The binder covers a mostly helical surface of an At2g35280-like TPR domain-containing protein from Brassica, where exposed hydrophobic side chains are bordered by polar and charged ones. All structures and binding effects described here are computed, and however reasonable they look, none has been measured.

Target sequence: MKFCLRYGNREAHYIEGVKHLFALHDRTKGMRHLKISATKNYKRGKYLYAILKLLAGDHVEGMNLLDVHKWRSNTYVVDKLWNQVKRSLHEVPIIKNSFYCTNMILIMPPRACELNKLENRCSKCFYYKEMARFMELVHRG

Starting sequence of the 84-residue minibinder: MSKKEKKENKKMNKILDEIYKEVEKNEKEVEELGKSGKMPKKDAKKMLNIMKKAKKKLKEIKEEGKFSKLEKPQLRQILRLFKS

Predicted starting complex, target first:
Amino acid sequence: MKFCLRYGNREAHYIEGVKHLFALHDRTKGMRHLKISATKNYKRGKYLYAILKLLAGDHVEGMNLLDVHKWRSNTYVVDKLWNQVKRSLHEVPIIKNSFYCTNMILIMPPRACELNKLENRCSKCFYYKEMARFMELVHRG
Amino acid sequence: MSKKEKKENKKMNKILDEIYKEVEKNEKEVEELGKSGKMPKKDAKKMLNIMKKAKKKLKEIKEEGKFSKLEKPQLRQILRLFKS
């Protein structure tokens, strides 16, 4: 029995979310835990939940959740959160999802953006580059 | 358009066609899951609509016919992710 989950510990919900999503392959339970982490304002949980909403095609919700981190003024916070999420996933076997690749097509930026520089994000390419760095981690390519 | 640019556009159109085929492959899988009842029809309809929009976007990119230096790595990345 998972004592921390009964008492609403937002970090415990993040950990259980990651575990169920990526190690146990239970998307419904994993997304539920991760959503709880996000609604309890656990910042890395909210960040990861936003990325997964974008990848699942819930673009408006995912974009709104990312905008909470005020990336237009300064990307330091989202990059710090990305590094924390990356560490959470370091040794977790992750199932590839071709539907996520389909959703990346829908938000491809206009040709003016430099896609090779993920740190160099404008308002039109930010969401694509956030999805792209996650997908590169998942595919370890 | 230069000869070099025209040749590069031809290569990129092949990549677009491959990505389009991968989307169609996923479309068939989702249609089958919906018909067999392994996926709720509401979810299958949502996914099929997303795939329809993605195919339309790929056609628009191909019809525009101009590929920046930056779009080439993006399209190659997407194809690699589909096939990995």
């Amino acid at each position: 029995m998972k004592f921390c989950l009964r008492y609403g510990n937002r970090e415990a919900h993040y950990i259980e979310g990651v575990k169920h999503l990526f190690a146990l392959h239970d998307r419904t339970k994993g997304m539920r835990h991760l959503k709880i982490s996000a609604t309890k304002n656990y910042k890395r949980g909210k960040y990861l939940y936003a990325i997964l909403k974008l990848l699942a095609g819930d673009h408006v919700e995912g974009m709104n959740l990312l905008d909470v981190h005020k990336w237009r003024s300064n990307t330091y916070v989202v990059d710090k959160l990305w590094n924390q999420v990356k560490r959470s996933l370091h040794e977790v076997p992750i199932i590839k999802n071709s539907f996520y690749c389909t959703n990346m097509i829908l938000i491809m930026p206009p040709r003016a953006c430099e896609l090779n520089k993920l740190e160099n994000r404008c308002s039109k390419c930010f969401y694509y580059k956030e999805m792209a760095r996650f997908m590169e981690l998942v595919h370890r390519g | 358009m230069s000869k070099k640019e025209k040749k590069e556009n031809k290569k990129m159109n092949k990549i677009l066609d491959e990505i389009y085929k991968e989307v169609e492959k996923n479309e068939k899988e989702v249609e089958e899951l919906g018909k067999s009842g392994k996926m709720p029809k509401k979810d299958a309809k949502k996914m099929l609509n997303i795939m329809k929009k993605a195919k339309k976007k790929l056609k628009e990119i191909k019809e525009e016919g101009k590929f920046s230096k930056l779009e080439k790595p993006q399209l190659r990345q997407i194809l690699r992710l589909f096939k990995s």

The binder's second helix lies against target Phe99, Ile105 and Leu106, while its third runs from Arg111 past Met108 and Met104 to Met135 and His139. Its first helix reaches target Ser98. Each step makes one or more substitutions in the reference, the best design up to that point, and is judged against it.

Step 1, I78Y, is predicted to destabilize the complex severely. Binder Ile78, on the third helix, rests against target Ile105 and Met108, whereas the tyrosine variant has no reliable binding mode. A long ring with a polar tip probably fits poorly into this hydrophobic space.

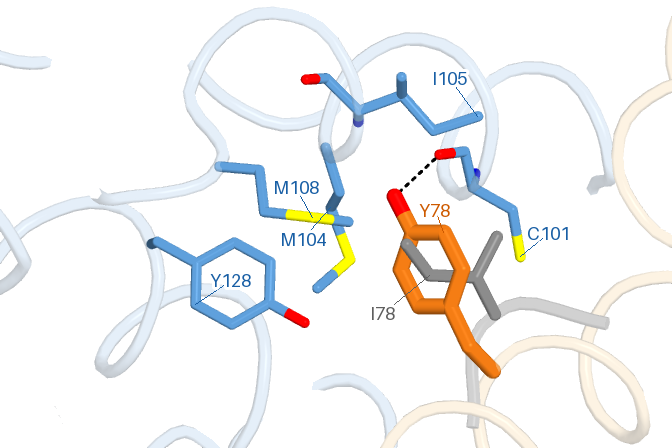
I78Y beside target Met104, Ile105 and Met108, with the old side chain in gray, the new one in orange and target residues in blue. Throughout, dashed lines are the polar contacts of just the one model drawn; some don't hold up in repeat predictions, and the text doesn't count them.

With K53Y/L81I in step 2, predicted affinity falls sharply. In the reference, Lys53 of the second helix leans on target Leu106, and Leu81 of the third touches Met104, Met135 and His139. The variant cannot be placed with confidence. Isoleucine branches close to the backbone and may fill the site differently from leucine, but the tyrosine could equally be responsible.

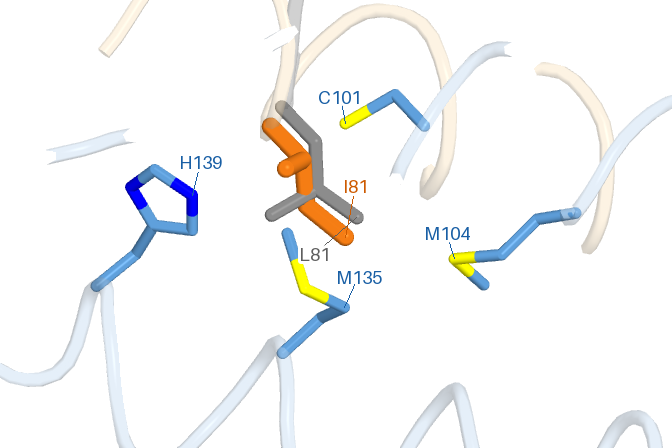
L81I among target Cys101, Met104, Met135 and His139.

Step 3 makes L81N alone and comes out far behind in the prediction. The leucine's contacts with the target methionines and His139 give way to an uncertain pose. Asparagine is similar in size but polar, which suggests that this site needs a nonpolar surface.

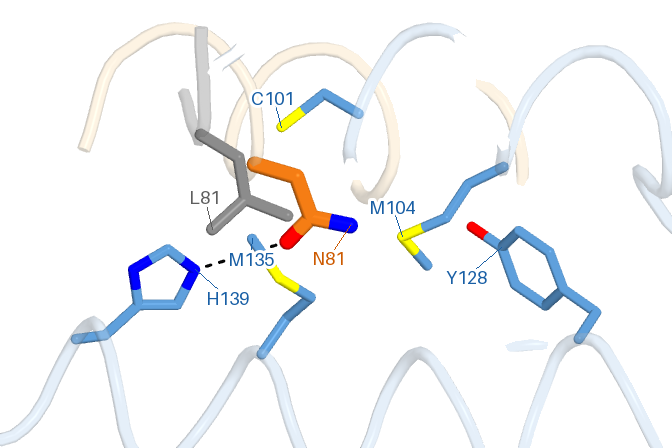
L81N near target Met104, Tyr128, Met135 and His139.

A54D, in step 4, brings a large fall in predicted affinity. Binder Ala54 sits on the second helix against target Ile105 and Leu106, and no dependable complex emerges with aspartate there. A carboxylate would likely have to shed water between these aliphatic residues without gaining a charged partner.

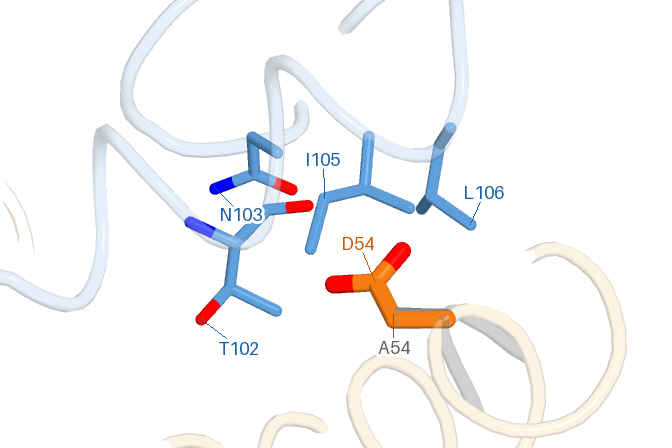
A54D, laid onto the earlier design's pose, beside target Thr102, Ile105 and Leu106.

In step 5, N26D/F82W comes out ahead in the prediction and becomes the reference. Asp26, on the first helix, keeps the hydrogen bond that asparagine makes to target Ser98. Trp82, on the third, touches Ser98, Cys101, Thr102 and Ile105, just as phenylalanine does. Elsewhere, binder Lys57 trades packing against Ile105 for a hydrogen bond to its backbone, Pro73 meets target Leu118, Leu81 reaches Glu136, and Leu70 leaves Glu114. A carboxylate may accept the serine's hydrogen bond more strongly than an amide, but this step cannot separate the two substitutions.

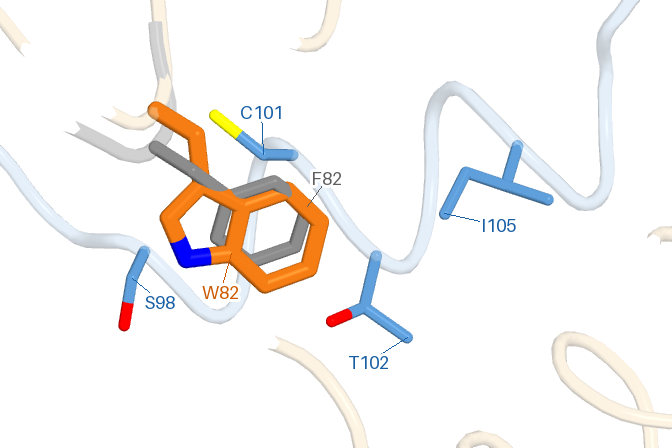
F82W against target Ser98, Cys101, Thr102 and Ile105.

I61Y, step 6, is predicted to be strongly destabilizing. Ile61, on the binder's second helix, only grazes target Arg111 in the reference, yet the tyrosine variant has no well-defined placement. So slight a contact does not explain the loss, although the ring might crowd the interface or disturb the binder's own packing.

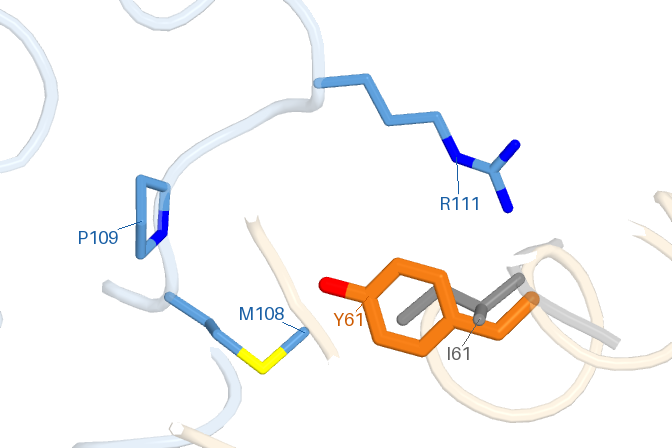
I61Y, laid onto the earlier design's pose, near target Met108, Pro109 and Arg111.

Predicted affinity drops steeply with E71R/L81R in step 7. Binder Glu71, on the third helix, lies against target Arg111 and forms a salt bridge with it. Leu81 contacts Met104, Met135, Glu136 and His139, with a backbone hydrogen bond to the histidine. The variant's pose is unresolved. One arginine would face a like charge and the other would bring charge into a largely hydrophobic site, so either could account for the result.

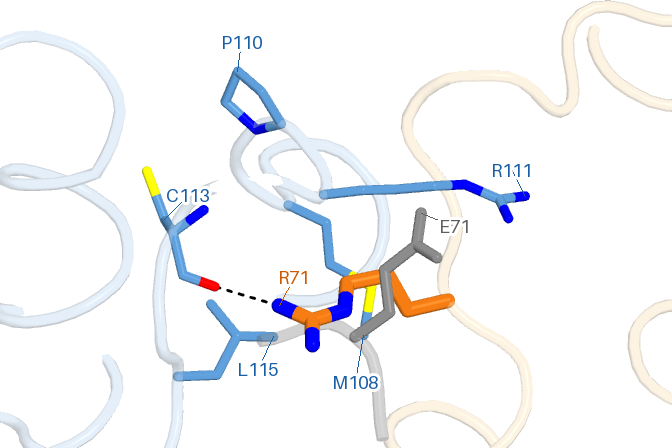
E71R near target Met108, Pro110 and Arg111.

Step 8, A54F, finishes far behind the reference in the prediction. The alanine's close fit against target Ile105 and Leu106 is replaced by no credible arrangement. Phenylalanine is hydrophobic like those neighbours, so this result and that of aspartate together point to a lack of room at binder position 54.

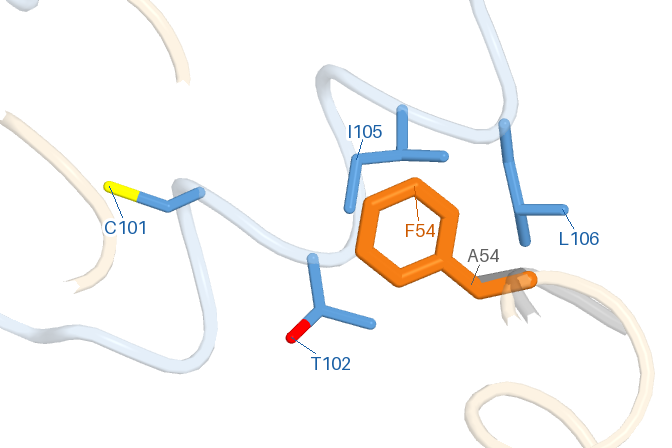
A54F, laid onto the earlier design's pose, beside target Thr102, Ile105 and Leu106.

In step 9, K57E/L75P is predicted to destabilize the complex greatly. Lys57, on the second helix, hydrogen-bonds to the backbone of target Ile105 and Met108, and Leu75, on the third, lies against Met108. How the variant would sit is unclear. Glutamate cannot ordinarily donate hydrogen bonds to backbone carbonyls, and proline tends to break a helix, but their separate effects are unknown.

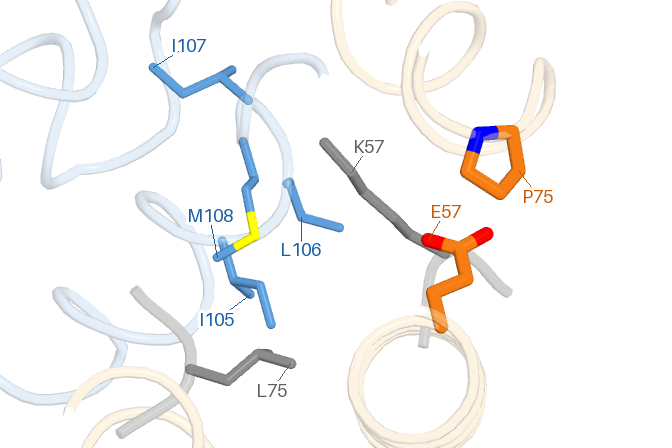
K57E/L75P with target Ile105, Leu106, Ile107 and Met108.

For E71D in step 10, predicted affinity falls a long way. Glutamate both touches and pairs with target Arg111, while the aspartate variant yields no trustworthy pose. Because the charge is unchanged, reach may matter here, as may aspartate's lower tendency to form a helix.

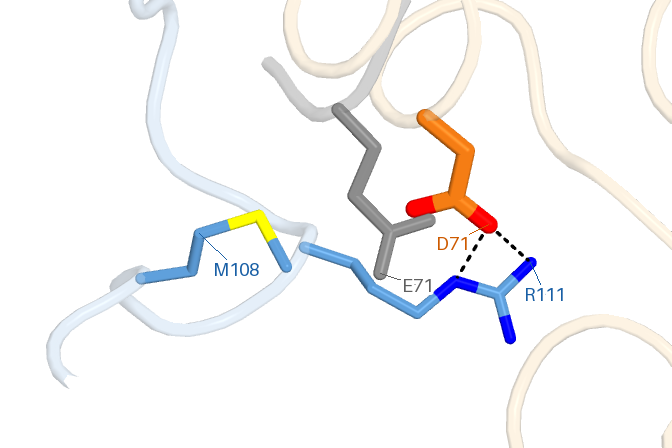
E71D beside target Met108 and Arg111.

Step 11 introduces S84Q, which comes out far behind in the prediction. Ser84, the binder's C-terminal residue, hydrogen-bonds to target His139. Glutamine merely rests against that histidine and makes a backbone hydrogen bond to Lys96, while binder Pro73 loses touch with Leu118. The short hydroxyl side chain may suit His139 better, though these modest changes hardly explain the size of the effect.

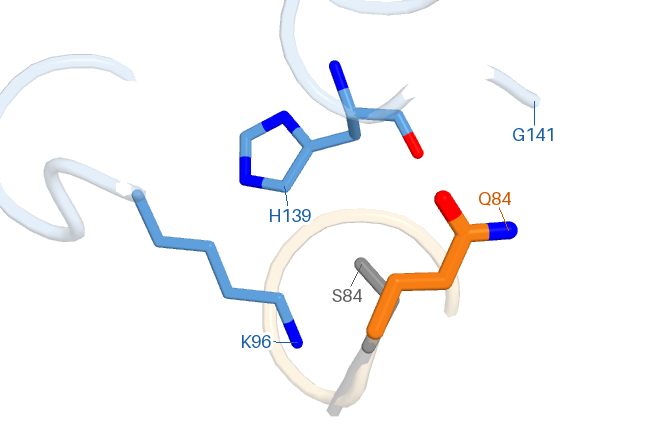
S84Q near target Lys96, His139 and Gly141.

A large destabilization is predicted for D26R in step 12. Binder Asp26 hydrogen-bonds to target Ser98, and with arginine the complex can no longer be modelled reliably. Asparagine and aspartate both make this bond, so a short acceptor seems to suit the position better than a long, positively charged donor.

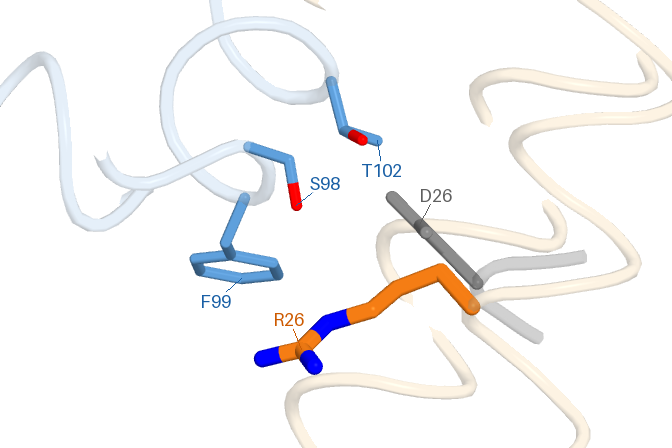
D26R facing target Ser98, Phe99 and Thr102.

With L81F in step 13, predicted affinity rises sharply, and the variant becomes the reference. Phe81 touches the same target residues as leucine, namely Met104, Met135, Glu136 and His139, though the backbone hydrogen bond to His139 is no longer seen. Binder Lys57 also regains its packing against Ile105 and adds a hydrogen bond to the Leu106 backbone. Methionine and histidine both interact well with aromatic rings, and the broader side chain probably fills this site more completely. That reading also fits the poor predictions for variants carrying isoleucine, asparagine or arginine here.

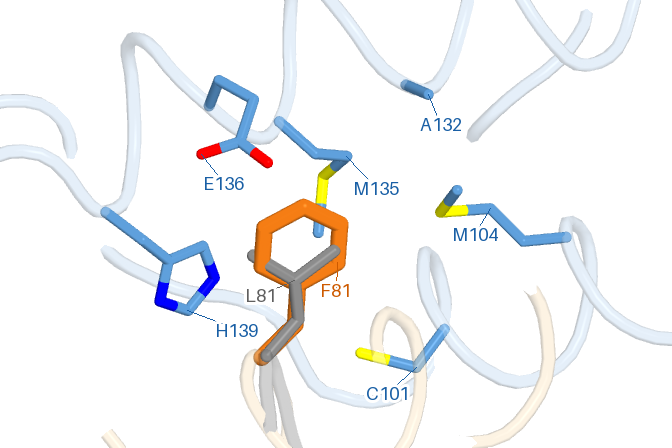
L81F among target Met104, Ala132, Met135, Glu136 and His139.

Step 14, L70Q, leaves predicted affinity essentially unchanged, and the reference stays as it is. Leu70, on the binder's third helix, touches target Cys113 and Asn116, whereas glutamine touches Pro109 and Glu114. This edge of the interface appears to accept a polar side chain about as readily as a nonpolar one.

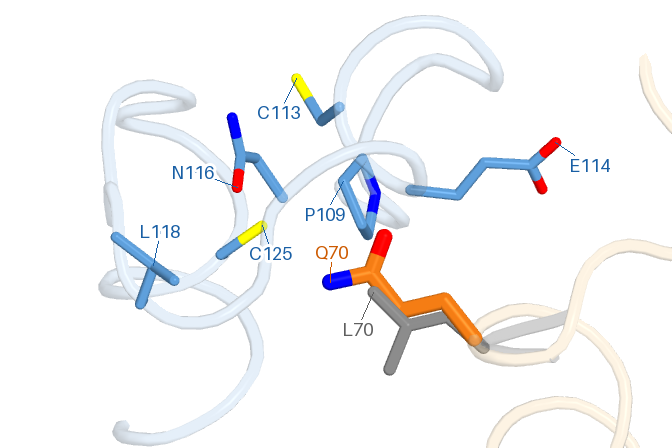
L70Q near target Pro109, Cys113, Glu114 and Asn116.

Q77M/S84G comes out behind in the prediction in step 15. Gln77, on the third helix, hydrogen-bonds to target Tyr128 and Glu136, but methionine only lies against Glu136. Gly84 gives up the serine's bond to His139 and makes a backbone bond to Lys96. Binder Gln74 gains a hydrogen bond to Tyr128 while leaving Met108, and Lys57 loses its hold on Ile105. The missing polar contacts are a plausible cause, although the loss cannot be assigned to either substitution.

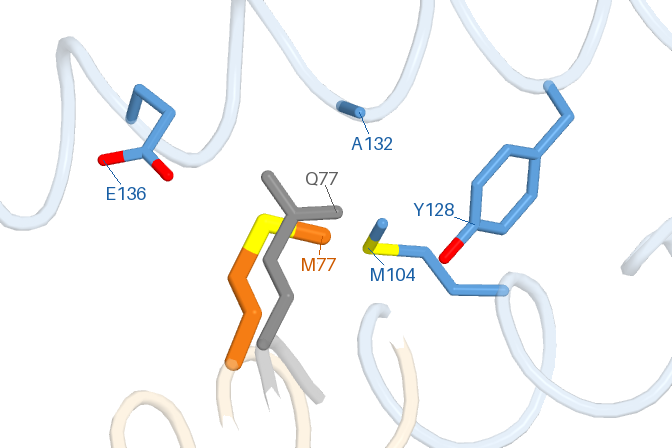
Q77M beside target Met104, Tyr128, Ala132 and Glu136.

K57L, in step 16, is predicted to destabilize the complex substantially. In the reference, binder Lys57 hydrogen-bonds to the backbone of target Ile105, Leu106 and Met108 and also lies along Ile105 and Met108. Leucine retains only contact with Ile105. The lysine's amino group probably caps carbonyls exposed at the end of this target helix, a role open to neither leucine nor the glutamate tried earlier.

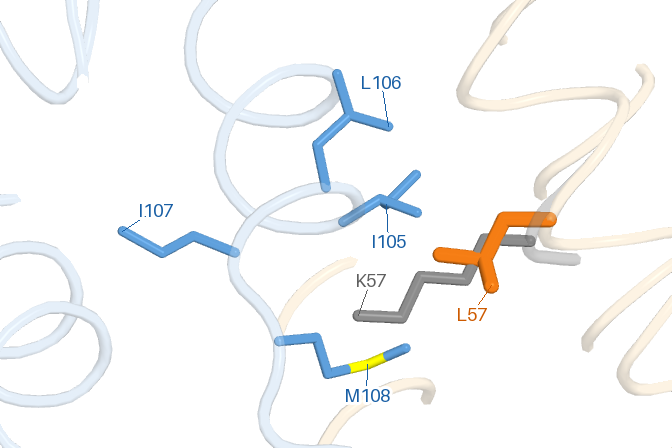
K57L against target Ile105, Leu106, Ile107 and Met108.

Step 17, W82F, is predicted to stabilize the complex and supplies the new reference. Binder Trp82 touches target Ser98, Cys101, Thr102 and Ile105, while the restored phenylalanine touches only Ser98 and Cys101. The contacts do not explain the gain, though the smaller ring may sit more easily beside Phe81. The result hints that Asp26 was the useful part of step 5, but N26D is never tested alone and position 81 has changed since then.

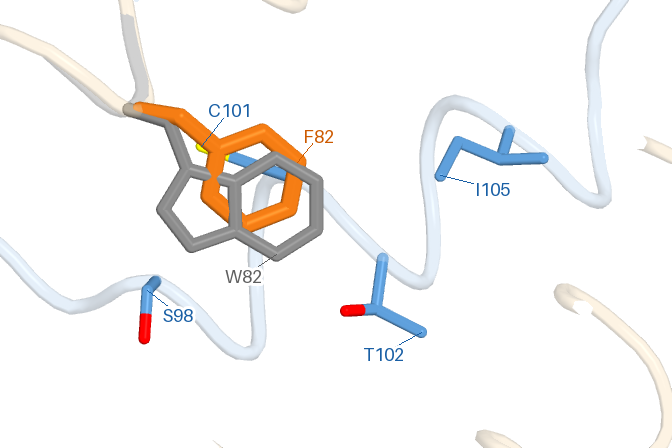
W82F beside target Ser98, Cys101, Thr102 and Ile105.

The best design overall carries N26D/L81F relative to the start. It comes out far ahead of the starting design in the prediction, and its interface is modelled with confidence.

Final sequence: MSKKEKKENKKMNKILDEIYKEVEKDEKEVEELGKSGKMPKKDAKKMLNIMKKAKKKLKEIKEEGKFSKLEKPQLRQILRFFKS

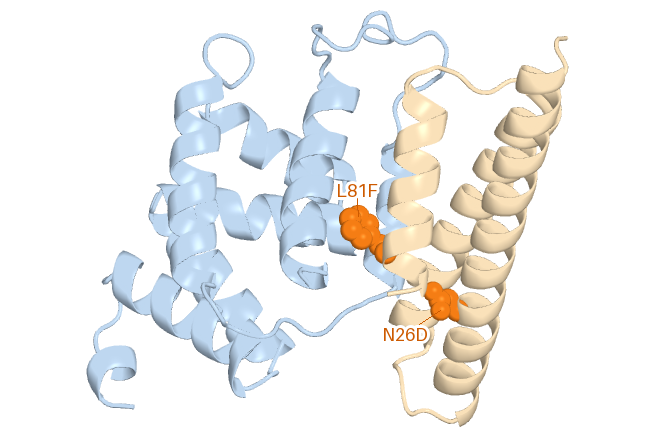
The whole final complex, with the target in pale blue, the binder in pale orange and the side chains of N26D/L81F as orange spheres.

For this target, the predictions favor a closely fitted hydrophobic centre. The clearest gain comes from phenylalanine at binder position 81, against target Met104, Met135 and His139, and next to it phenylalanine is preferred to tryptophan at 82. Position 54 suits a small nonpolar residue against Ile105 and Leu106, and isoleucine is favored over tyrosine at both 61 and 78. Binder Met47, Ile50 and Met51 cover target Phe99, though none is varied here.

Around that centre, the predictions favor polar side chains of particular length and chemistry: lysine at 57 for the target backbone of Ile105, Leu106 and Met108, glutamate at 71 for Arg111, a short acceptor such as aspartate at 26 for Ser98, and serine at 84 for His139. Glutamine at 77, bonded to Tyr128 and Glu136, has weaker support, and position 70 takes either leucine or glutamine. The changes to avoid, by these predictions, are bulk or charge at 54, a polar side chain at 81, arginine at 26, a shorter acid at 71, and loss of the hydrogen-bond donor at 57.